User: The target is CutA, a divalent-cation tolerance protein from Methanomethylovorans.

Its sequence: MIIIVHTTTANMDEAKSIANVLVKKGFAACVNMHPITSVYKWKGNVEEEGEVELSIKTTSEMLEKVKNTVNSMHSYELPALIWWPVDGEDKYAQWIIECVRKK

The starting 93-residue minibinder: PPHRRRPSERDRRMLRRNPRARRIYERIARGFRPRHRAEVFAALAKMSLEERIFFVNALKAALLGSSDPAAQAFYRELNRIVAALVMEYLDQQ

Structure prediction before any mutation:
Amino acid sequence: MIIIVHTTTANMDEAKSIANVLVKKGFAACVNMHPITSVYKWKGNVEEEGEVELSIKTTSEMLEKVKNTVNSMHSYELPALIWWPVDGEDKYAQWIIECVRKK
Amino acid sequence: PPHRRRPSERDRRMLRRNPRARRIYERIARGFRPRHRAEVFAALAKMSLEERIFFVNALKAALLGSSDPAAQAFYRELNRIVAALVMEYLDQQ
């Protein structure tokens, strides 16, 4: 089953490092990285800061490997890690599956 | 997302068990200086793979968001180091 895994990092350098490990290990077919602005409450204050969103295209079979990689490299104590199933066009979905299938 | 730049529980456990690593971490957290780089590499040489990953992550968290160019350069180097360490760790799984 194709999933998207979402996480955020404080900067592009960390996002690129995580994305490259995921793709090189075959845990993700593709990782898109987008600069974002985050607004959140912290210690009673509303904070606003720049972050980088990672959109990780993979399969449910790779989820634990993706989680392990992110948690092993992330500078945040509690990084965002959420995921959901998605449908894809047949050829694109098959490409994702082949990218992460072990030989 | 909560942006506490503290070591994780596992990182804190590693620091408690390694006084040299803890002292290096504390010096860097108070203000990075270029000489600290050599101390970090000397400490890493004596650690297991898992300890290295935890130590590098703690150091990355301490340097995160610094406006000092030397600290920023070391942060980027640590990103490359942890990537290589995690690649090795994952190969053992």

What site does the binder cover?

Advisor: It covers target helices bearing Asp13, Glu14, Val21, Lys25, Ser72 and Met73, the loop from His74 to Glu77, and Trp42 on a strand. All structures and binding effects here come from computation rather than experiment.

User: The first design swaps binder Arg6→Glu in the opening loop and Leu90→Met in helix 5. What happens?

Advisor: Arg6 grazes target Glu77, and Leu90 rests against target Lys25 and Phe27. Predicted binding is essentially unchanged, so neither swap stays. Glu6 skims target Lys43 and Ser75, while Met90 meets target Phe27, Lys65 and Asn68, plausibly an even hydrophobic trade.

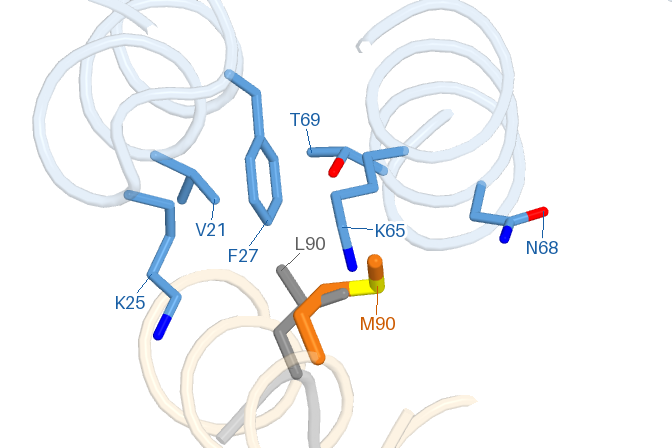
Leu90→Met near Lys25, Phe27, Lys65 and Asn68, with the old side chain gray, the new orange and target residues blue. Throughout, dashed lines are the polar contacts of just the one model drawn; a bond that most other predictions lack is treated as absent in the text.

User: What about Arg4→Val with Arg6→Ser in that loop?

Advisor: Arg4 brushes target Ser75 and Tyr76, and Arg6 brushes target Glu77. Computed binding holds about level, and the starting design remains. Val4 lies against target Trp42 and Glu77, while Ser6 stays marginal, suggesting little net gain in packing.

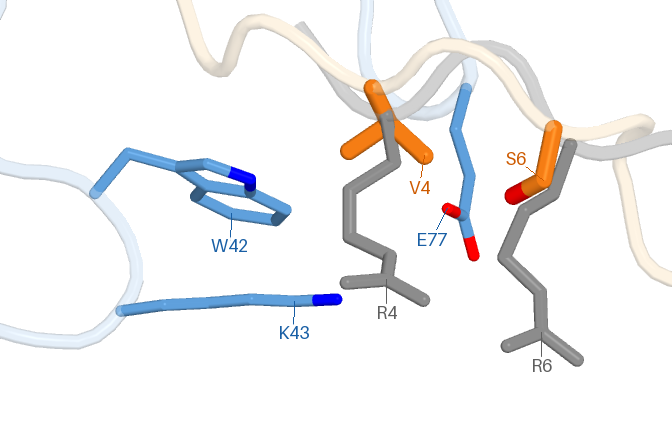
Arg4→Val and Arg6→Ser near target Trp42, Lys43 and Glu77.

User: And Ser8→Gln in the loop, with Tyr75→Arg in helix 5?

Advisor: Ser8 has no stable partner, while Tyr75 hydrogen-bonds to target Asn11 and Glu14. The modelled interaction gets stronger, and both swaps carry forward. Gln8 hydrogen-bonds to the target backbone at Asn71 and His74, Arg75 forms a salt bridge with target Asp13, and binder Arg6 gains one with target Glu77. Longer reach and complementary charge may both contribute.

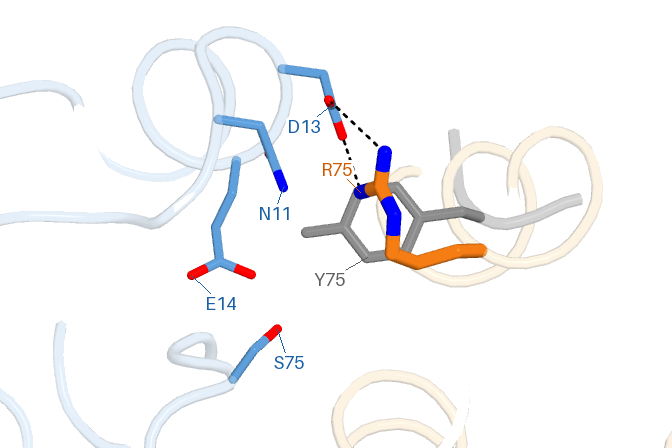
Tyr75→Arg near target Asn11, Asp13 and Glu14.

User: How does Arg4→Val with Leu90→Glu fare?

Advisor: Arg4 now pairs with target Glu49, and Leu90 still leans on target Lys25 and Phe27. This design greatly underperforms the best design so far in silico. Val4 loses the salt bridge, though Glu90 makes one with target Lys65. The lost pairing or a charge beside the phenyl ring could be responsible.

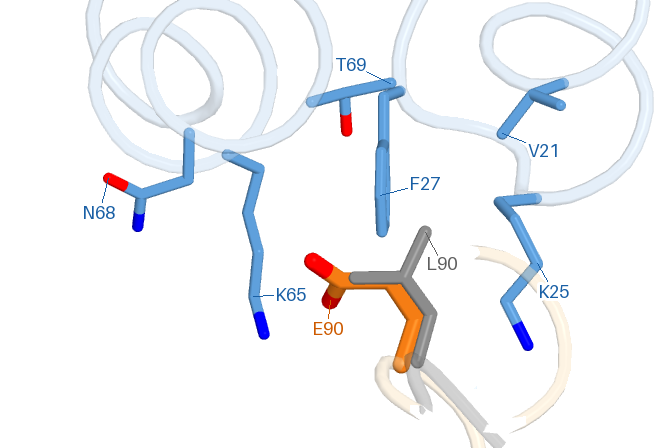
Leu90→Glu near target Lys25, Phe27 and Lys65.

User: What does Val82→Asn do alone, in helix 5?

Advisor: Val82 only grazes target Ser72. Predicted binding is improved, making this the best design so far. Asn82 hydrogen-bonds to the backbone of target Ser72 and sits against Met73, while binder Asn57 shifts its backbone bond from target Ser72 to His74. The amide probably helps by making a bond that valine's side chain cannot.

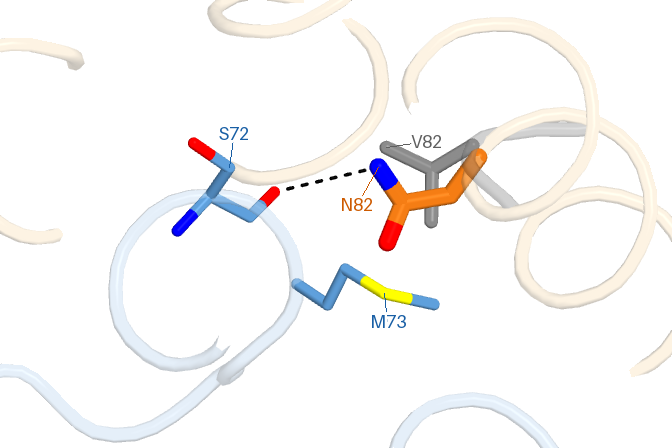
Val82→Asn near target Ser72 and Met73.

User: Suppose Asn57→Ser in helix 4 comes with Leu90→Gln?

Advisor: Asn57 bonds to the target's His74 backbone, and Leu90 covers target Lys25 and Phe27. Computed binding goes down sharply. The binder cannot be placed reliably, so there are no new contacts to explain why.

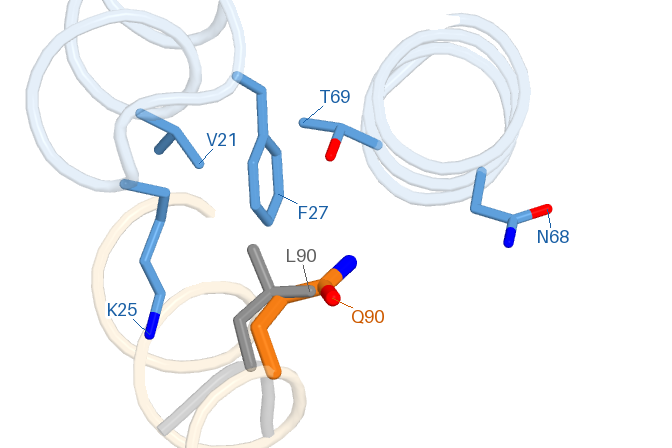
Leu90→Gln near target Val21, Lys25 and Phe27.

User: What about Arg6→Thr and Arg75→Gly?

Advisor: These arginines form salt bridges with target Glu77 and Asp13, respectively. The modelled interaction gets much weaker. Thr6 holds Glu77 through a backbone-to-backbone hydrogen bond, but Gly75 has no lasting contact. Losing both charge pairs is a likely cause, and glycine may also loosen the helix.

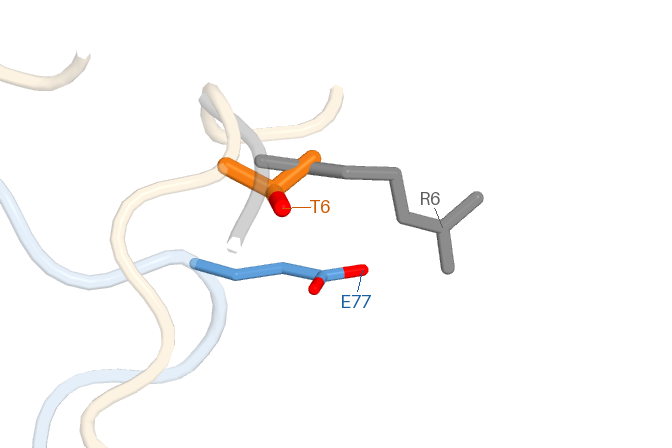
Arg6→Thr near target Glu77.

User: And Ala61→Lys in helix 4, with Ala83→Leu in helix 5?

Advisor: Ala61 sits against target Ser75, while Ala83 just reaches target Ser17, Val21 and Met73. The pair is predicted to impair binding severely. Leu83 engages those residues more fully, but Lys61 only skims target Ser75 and Tyr76, and binder Leu64 leaves Tyr76. Extra bulk may displace neighbouring contacts.

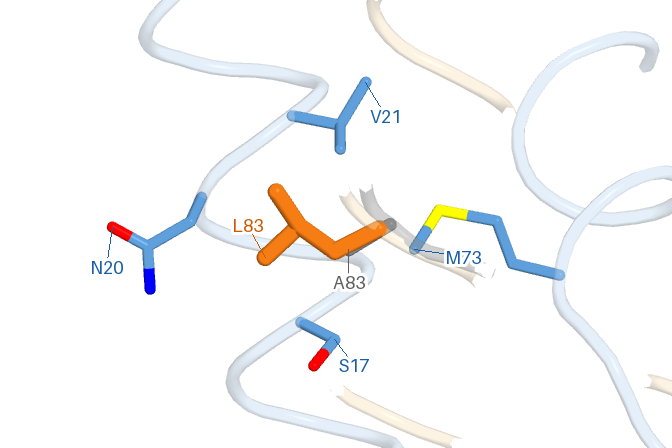
Ala83→Leu near target Ser17, Val21 and Met73.

User: What follows from His3→Asp in the opening loop and Asn79→Ser in helix 5?

Advisor: His3 lightly touches target Trp42 and Tyr76 through Leu78; Asn79 hydrogen-bonds to target Ser17 and the Asp13 backbone. Predicted binding is greatly reduced. Asp3 rests on Trp42, but Ser79 loses both bonds. Serine may be too short, though the added negative charge could also matter.

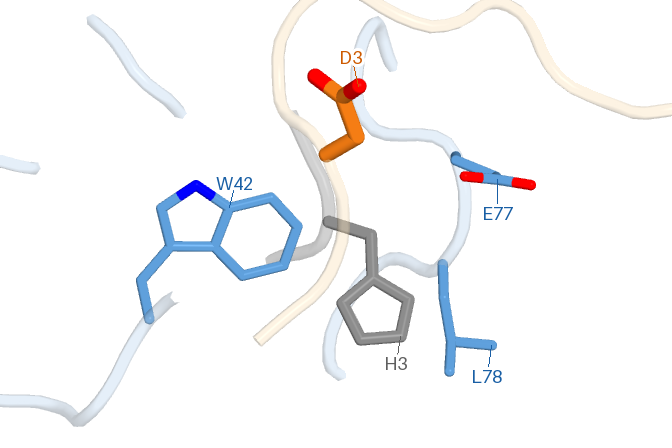
His3→Asp near target Trp42, Glu77 and Leu78.

User: How about Asp91→Ile, late in helix 5?

Advisor: Asp91 forms a salt bridge with target Lys25. Computed binding goes down steeply, and no trustworthy bound arrangement emerges. Isoleucine cannot pair with lysine's charge, which suggests this bridge is an anchor.

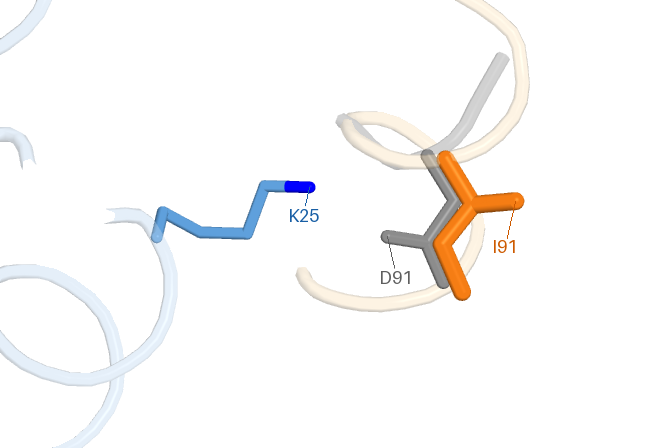
Asp91→Ile, laid onto the earlier design's pose, near target Lys25.

User: And Met14→Phe in helix 1, with Gly65→Arg in the loop after helix 4?

Advisor: Neither original residue contacts the target steadily. This design outperforms the best design so far in silico, and both swaps are kept. Arg65 forms a salt bridge with target Glu49, while Phe14 finds no regular partner. The bridge is the more visible explanation, but an indirect effect of Phe14 remains possible.

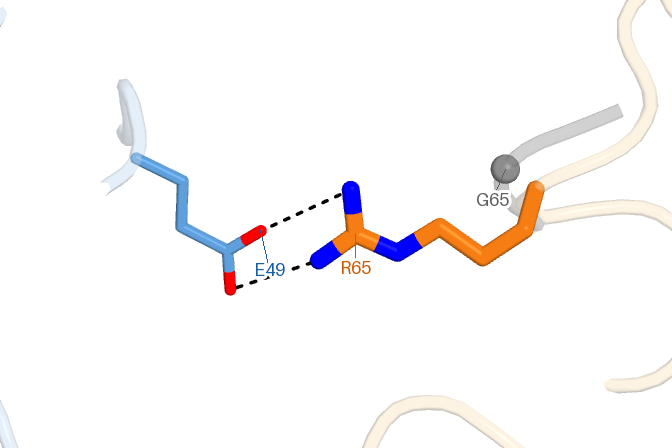
Gly65→Arg near target Glu49.

User: What does Arg4→Tyr do by itself?

Advisor: By now Arg4 has no persistent target contact. Predicted binding is reduced. Tyr4 merely brushes target Glu77, and binder Gln8 loses its packing against target Asn71, so the ring may unsettle the loop.

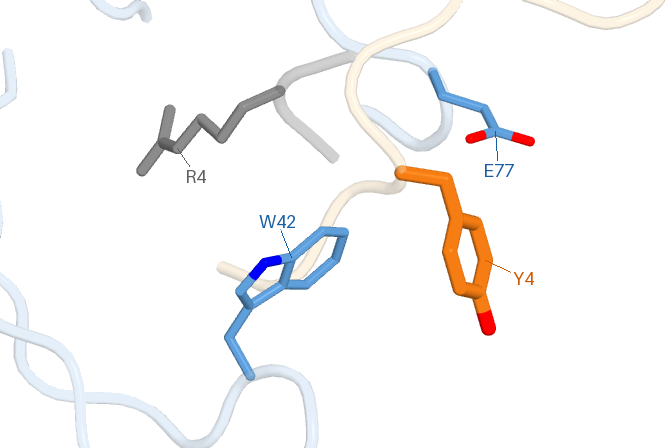
Arg4→Tyr near target Trp42 and Glu77, with the old binder laid onto the new pose.

User: And Arg4→Tyr together with Val86→Phe in helix 5?

Advisor: Arg4 is unengaged, while Val86 nestles against target Ser72 and Met73. Here the modelled interaction gets far weaker. Tyr4 meets target Glu77, and Phe86 adds target Val21, Asn68 and Thr69, but binder Pro2 loses target Tyr40 and Tyr76. The rings may gain contacts at the expense of overall fit.

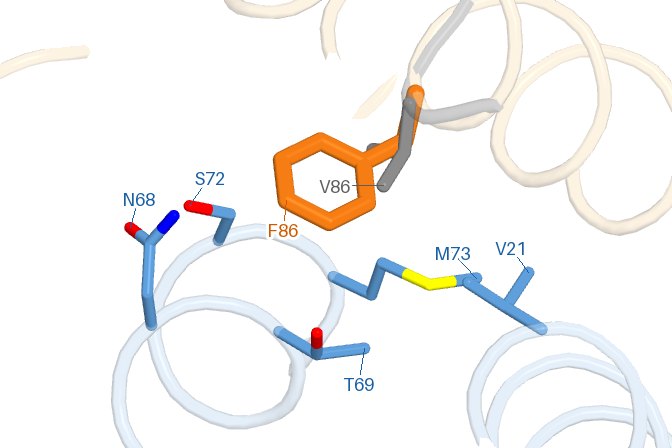
Val86→Phe near target Val21, Asn68, Thr69, Ser72 and Met73.

User: What if Arg4→Tyr accompanies Lys60→Arg in helix 4?

Advisor: Arg4 lacks a partner; Lys60 pairs with target Glu14 and bonds to the Met73 backbone. Computed binding goes down a long way. Arg60 keeps both links and adds target Ser75, and Tyr4 hydrogen-bonds to target Glu51. Binder Pro2 and Gln8 lose some packing, however, hinting at a displaced opening loop.

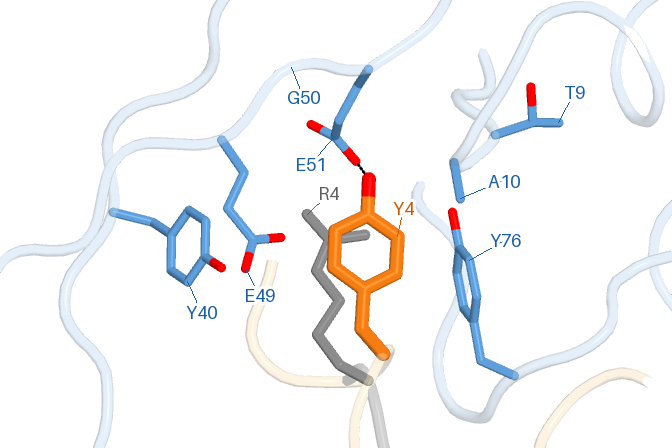
Arg4→Tyr near target Glu49, Glu51 and Tyr76.

User: How does Arg75→Lys compare?

Advisor: Arg75 pairs with target Asp13. The swap is predicted to impair binding. Lys75 loses the bridge and only grazes target Asn11, so arginine's reach and branched tip seem to matter beyond its charge.

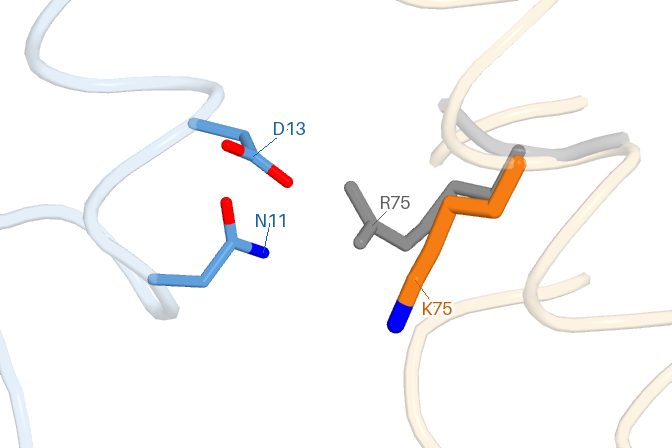
Arg75→Lys near target Asn11 and Asp13.

User: What about Lys60→Arg with Arg65→Glu?

Advisor: Lys60 holds target Glu14 and Met73, and Arg65 pairs with target Glu49. In silico, the design underperforms by a wide margin. Arg60 adds a hydrogen bond to target Ser75, but Glu65 loses contact, plausibly repelled by Glu49. Arg60 may share the blame, since both designs containing it fall well behind.

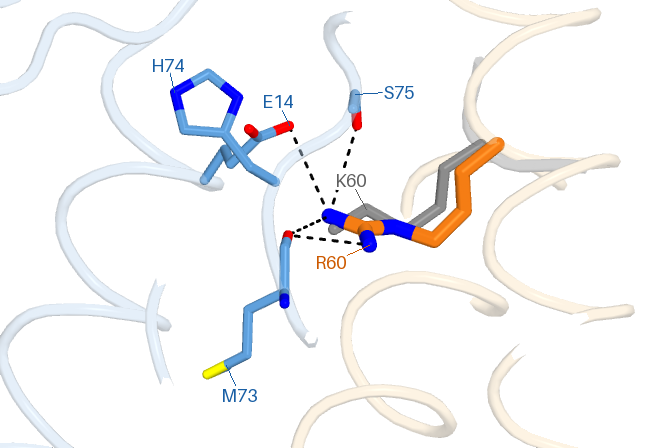
Lys60→Arg near target Glu14, Met73 and Ser75.

User: And Asp91→Glu?

Advisor: Asp91 bridges to target Lys25. The modelled interaction gets weaker. Glu91 hardly contacts that lysine, suggesting that the longer side chain misplaces an otherwise suitable charge.

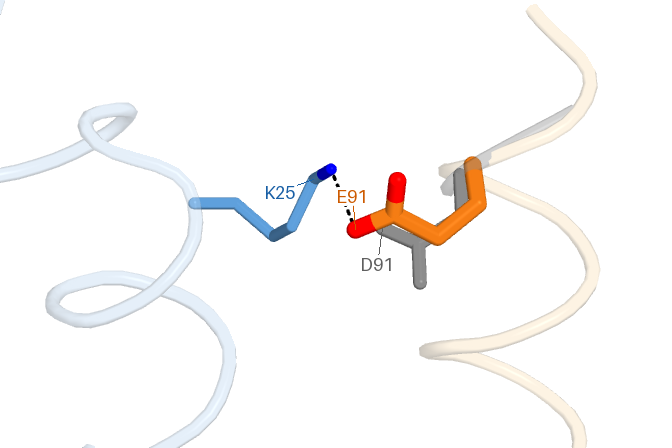
Asp91→Glu near target Lys25.

User: What happens with Ala61→His and Arg65→Lys?

Advisor: Ala61 now just brushes target Ser75, while Arg65 pairs with target Glu49. Predicted binding is sharply reduced. His61 presses against Ser75, and Lys65 trades the salt bridge for a bond to the target's Gly50 backbone. Crowding, the lost bridge or both could explain it.

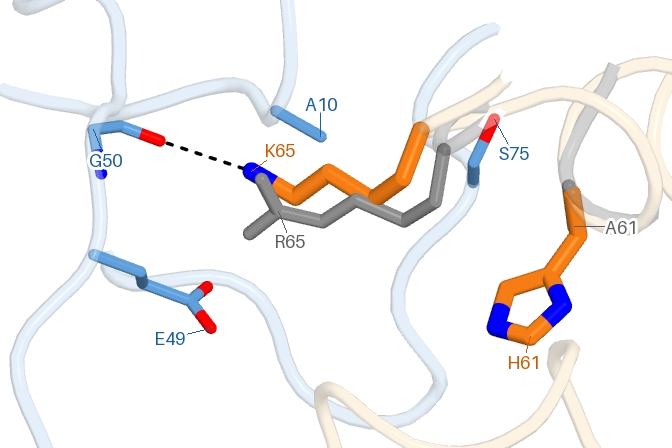
Arg65→Lys and Ala61→His near target Glu49, Gly50 and Ser75, with the old binder laid onto the new pose.

User: And Arg4→Glu with Ala83→Tyr?

Advisor: Arg4 has no firm contact, and Ala83 skims target Ser17, Val21 and Met73. These swaps are predicted to impair binding greatly. Glu4 grazes target Trp42 and Glu77. Tyr83 lies across alanine's neighbours and hydrogen-bonds to target Lys24, but binder Gln8 and Arg10 lose contacts. As with leucine, bulk here may shift the binder, though neither swap appears alone.

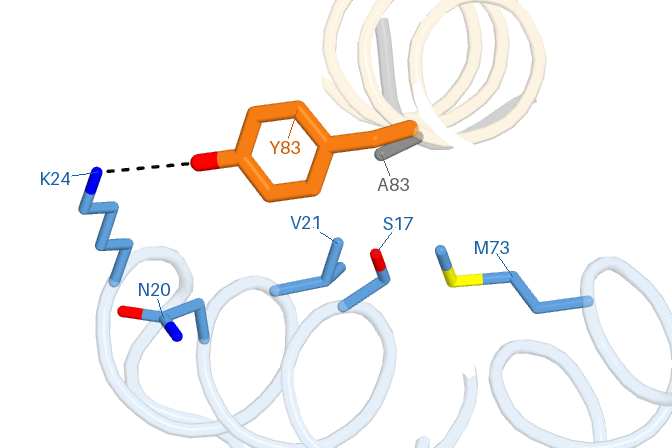
Ala83→Tyr near target Ser17, Val21, Lys24 and Met73.

User: Which design is best overall?

Advisor: The one combining Ser8→Gln, Met14→Phe, Gly65→Arg, Tyr75→Arg and Val82→Asn, which far outperforms the start in silico and has a confidently predicted interface.

Its sequence: PPHRRRPQERDRRFLRRNPRARRIYERIARGFRPRHRAEVFAALAKMSLEERIFFVNALKAALLRSSDPAAQAFRRELNRINAALVMEYLDQQ

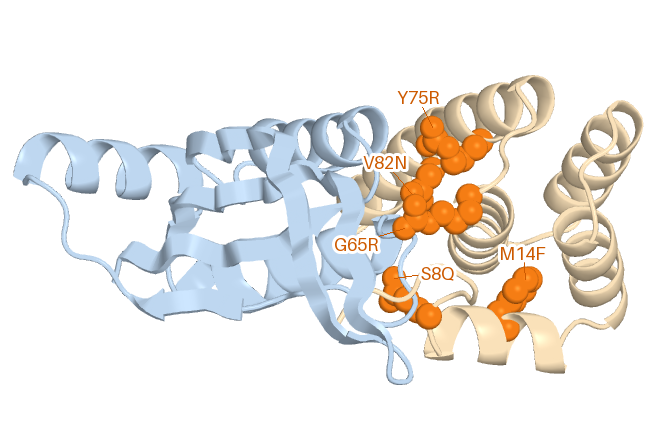
The final complex, with the target pale blue, the binder pale orange and changed side chains as orange spheres.

User: What does this target want from a binder?

Advisor: The predictions favor precisely placed charges: binder Arg6 and Arg12 at target Glu77, and binder Lys60, Arg65, Arg75 and Asp91 at target Glu14, Glu49, Asp13 and Lys25, respectively. They also favor amides at binder positions 8, 57, 79 and 82, which hydrogen-bond to the target backbone. Hydrophobic binder residues complete the fit, with Pro2 and Leu64 around target Tyr76, and Val86, Met87 and Leu90 along the patch around target Met73, Val21 and Phe27.

They disfavor tyrosine at binder position 4, removing the charge at 91, and even charge-preserving swaps at 75 and 91. Less certainly, because those swaps come in pairs, they argue against bulk at 61, 83 and 86, serine at 57 and 79, polar residues at 90, and replacing Lys60 or Arg65.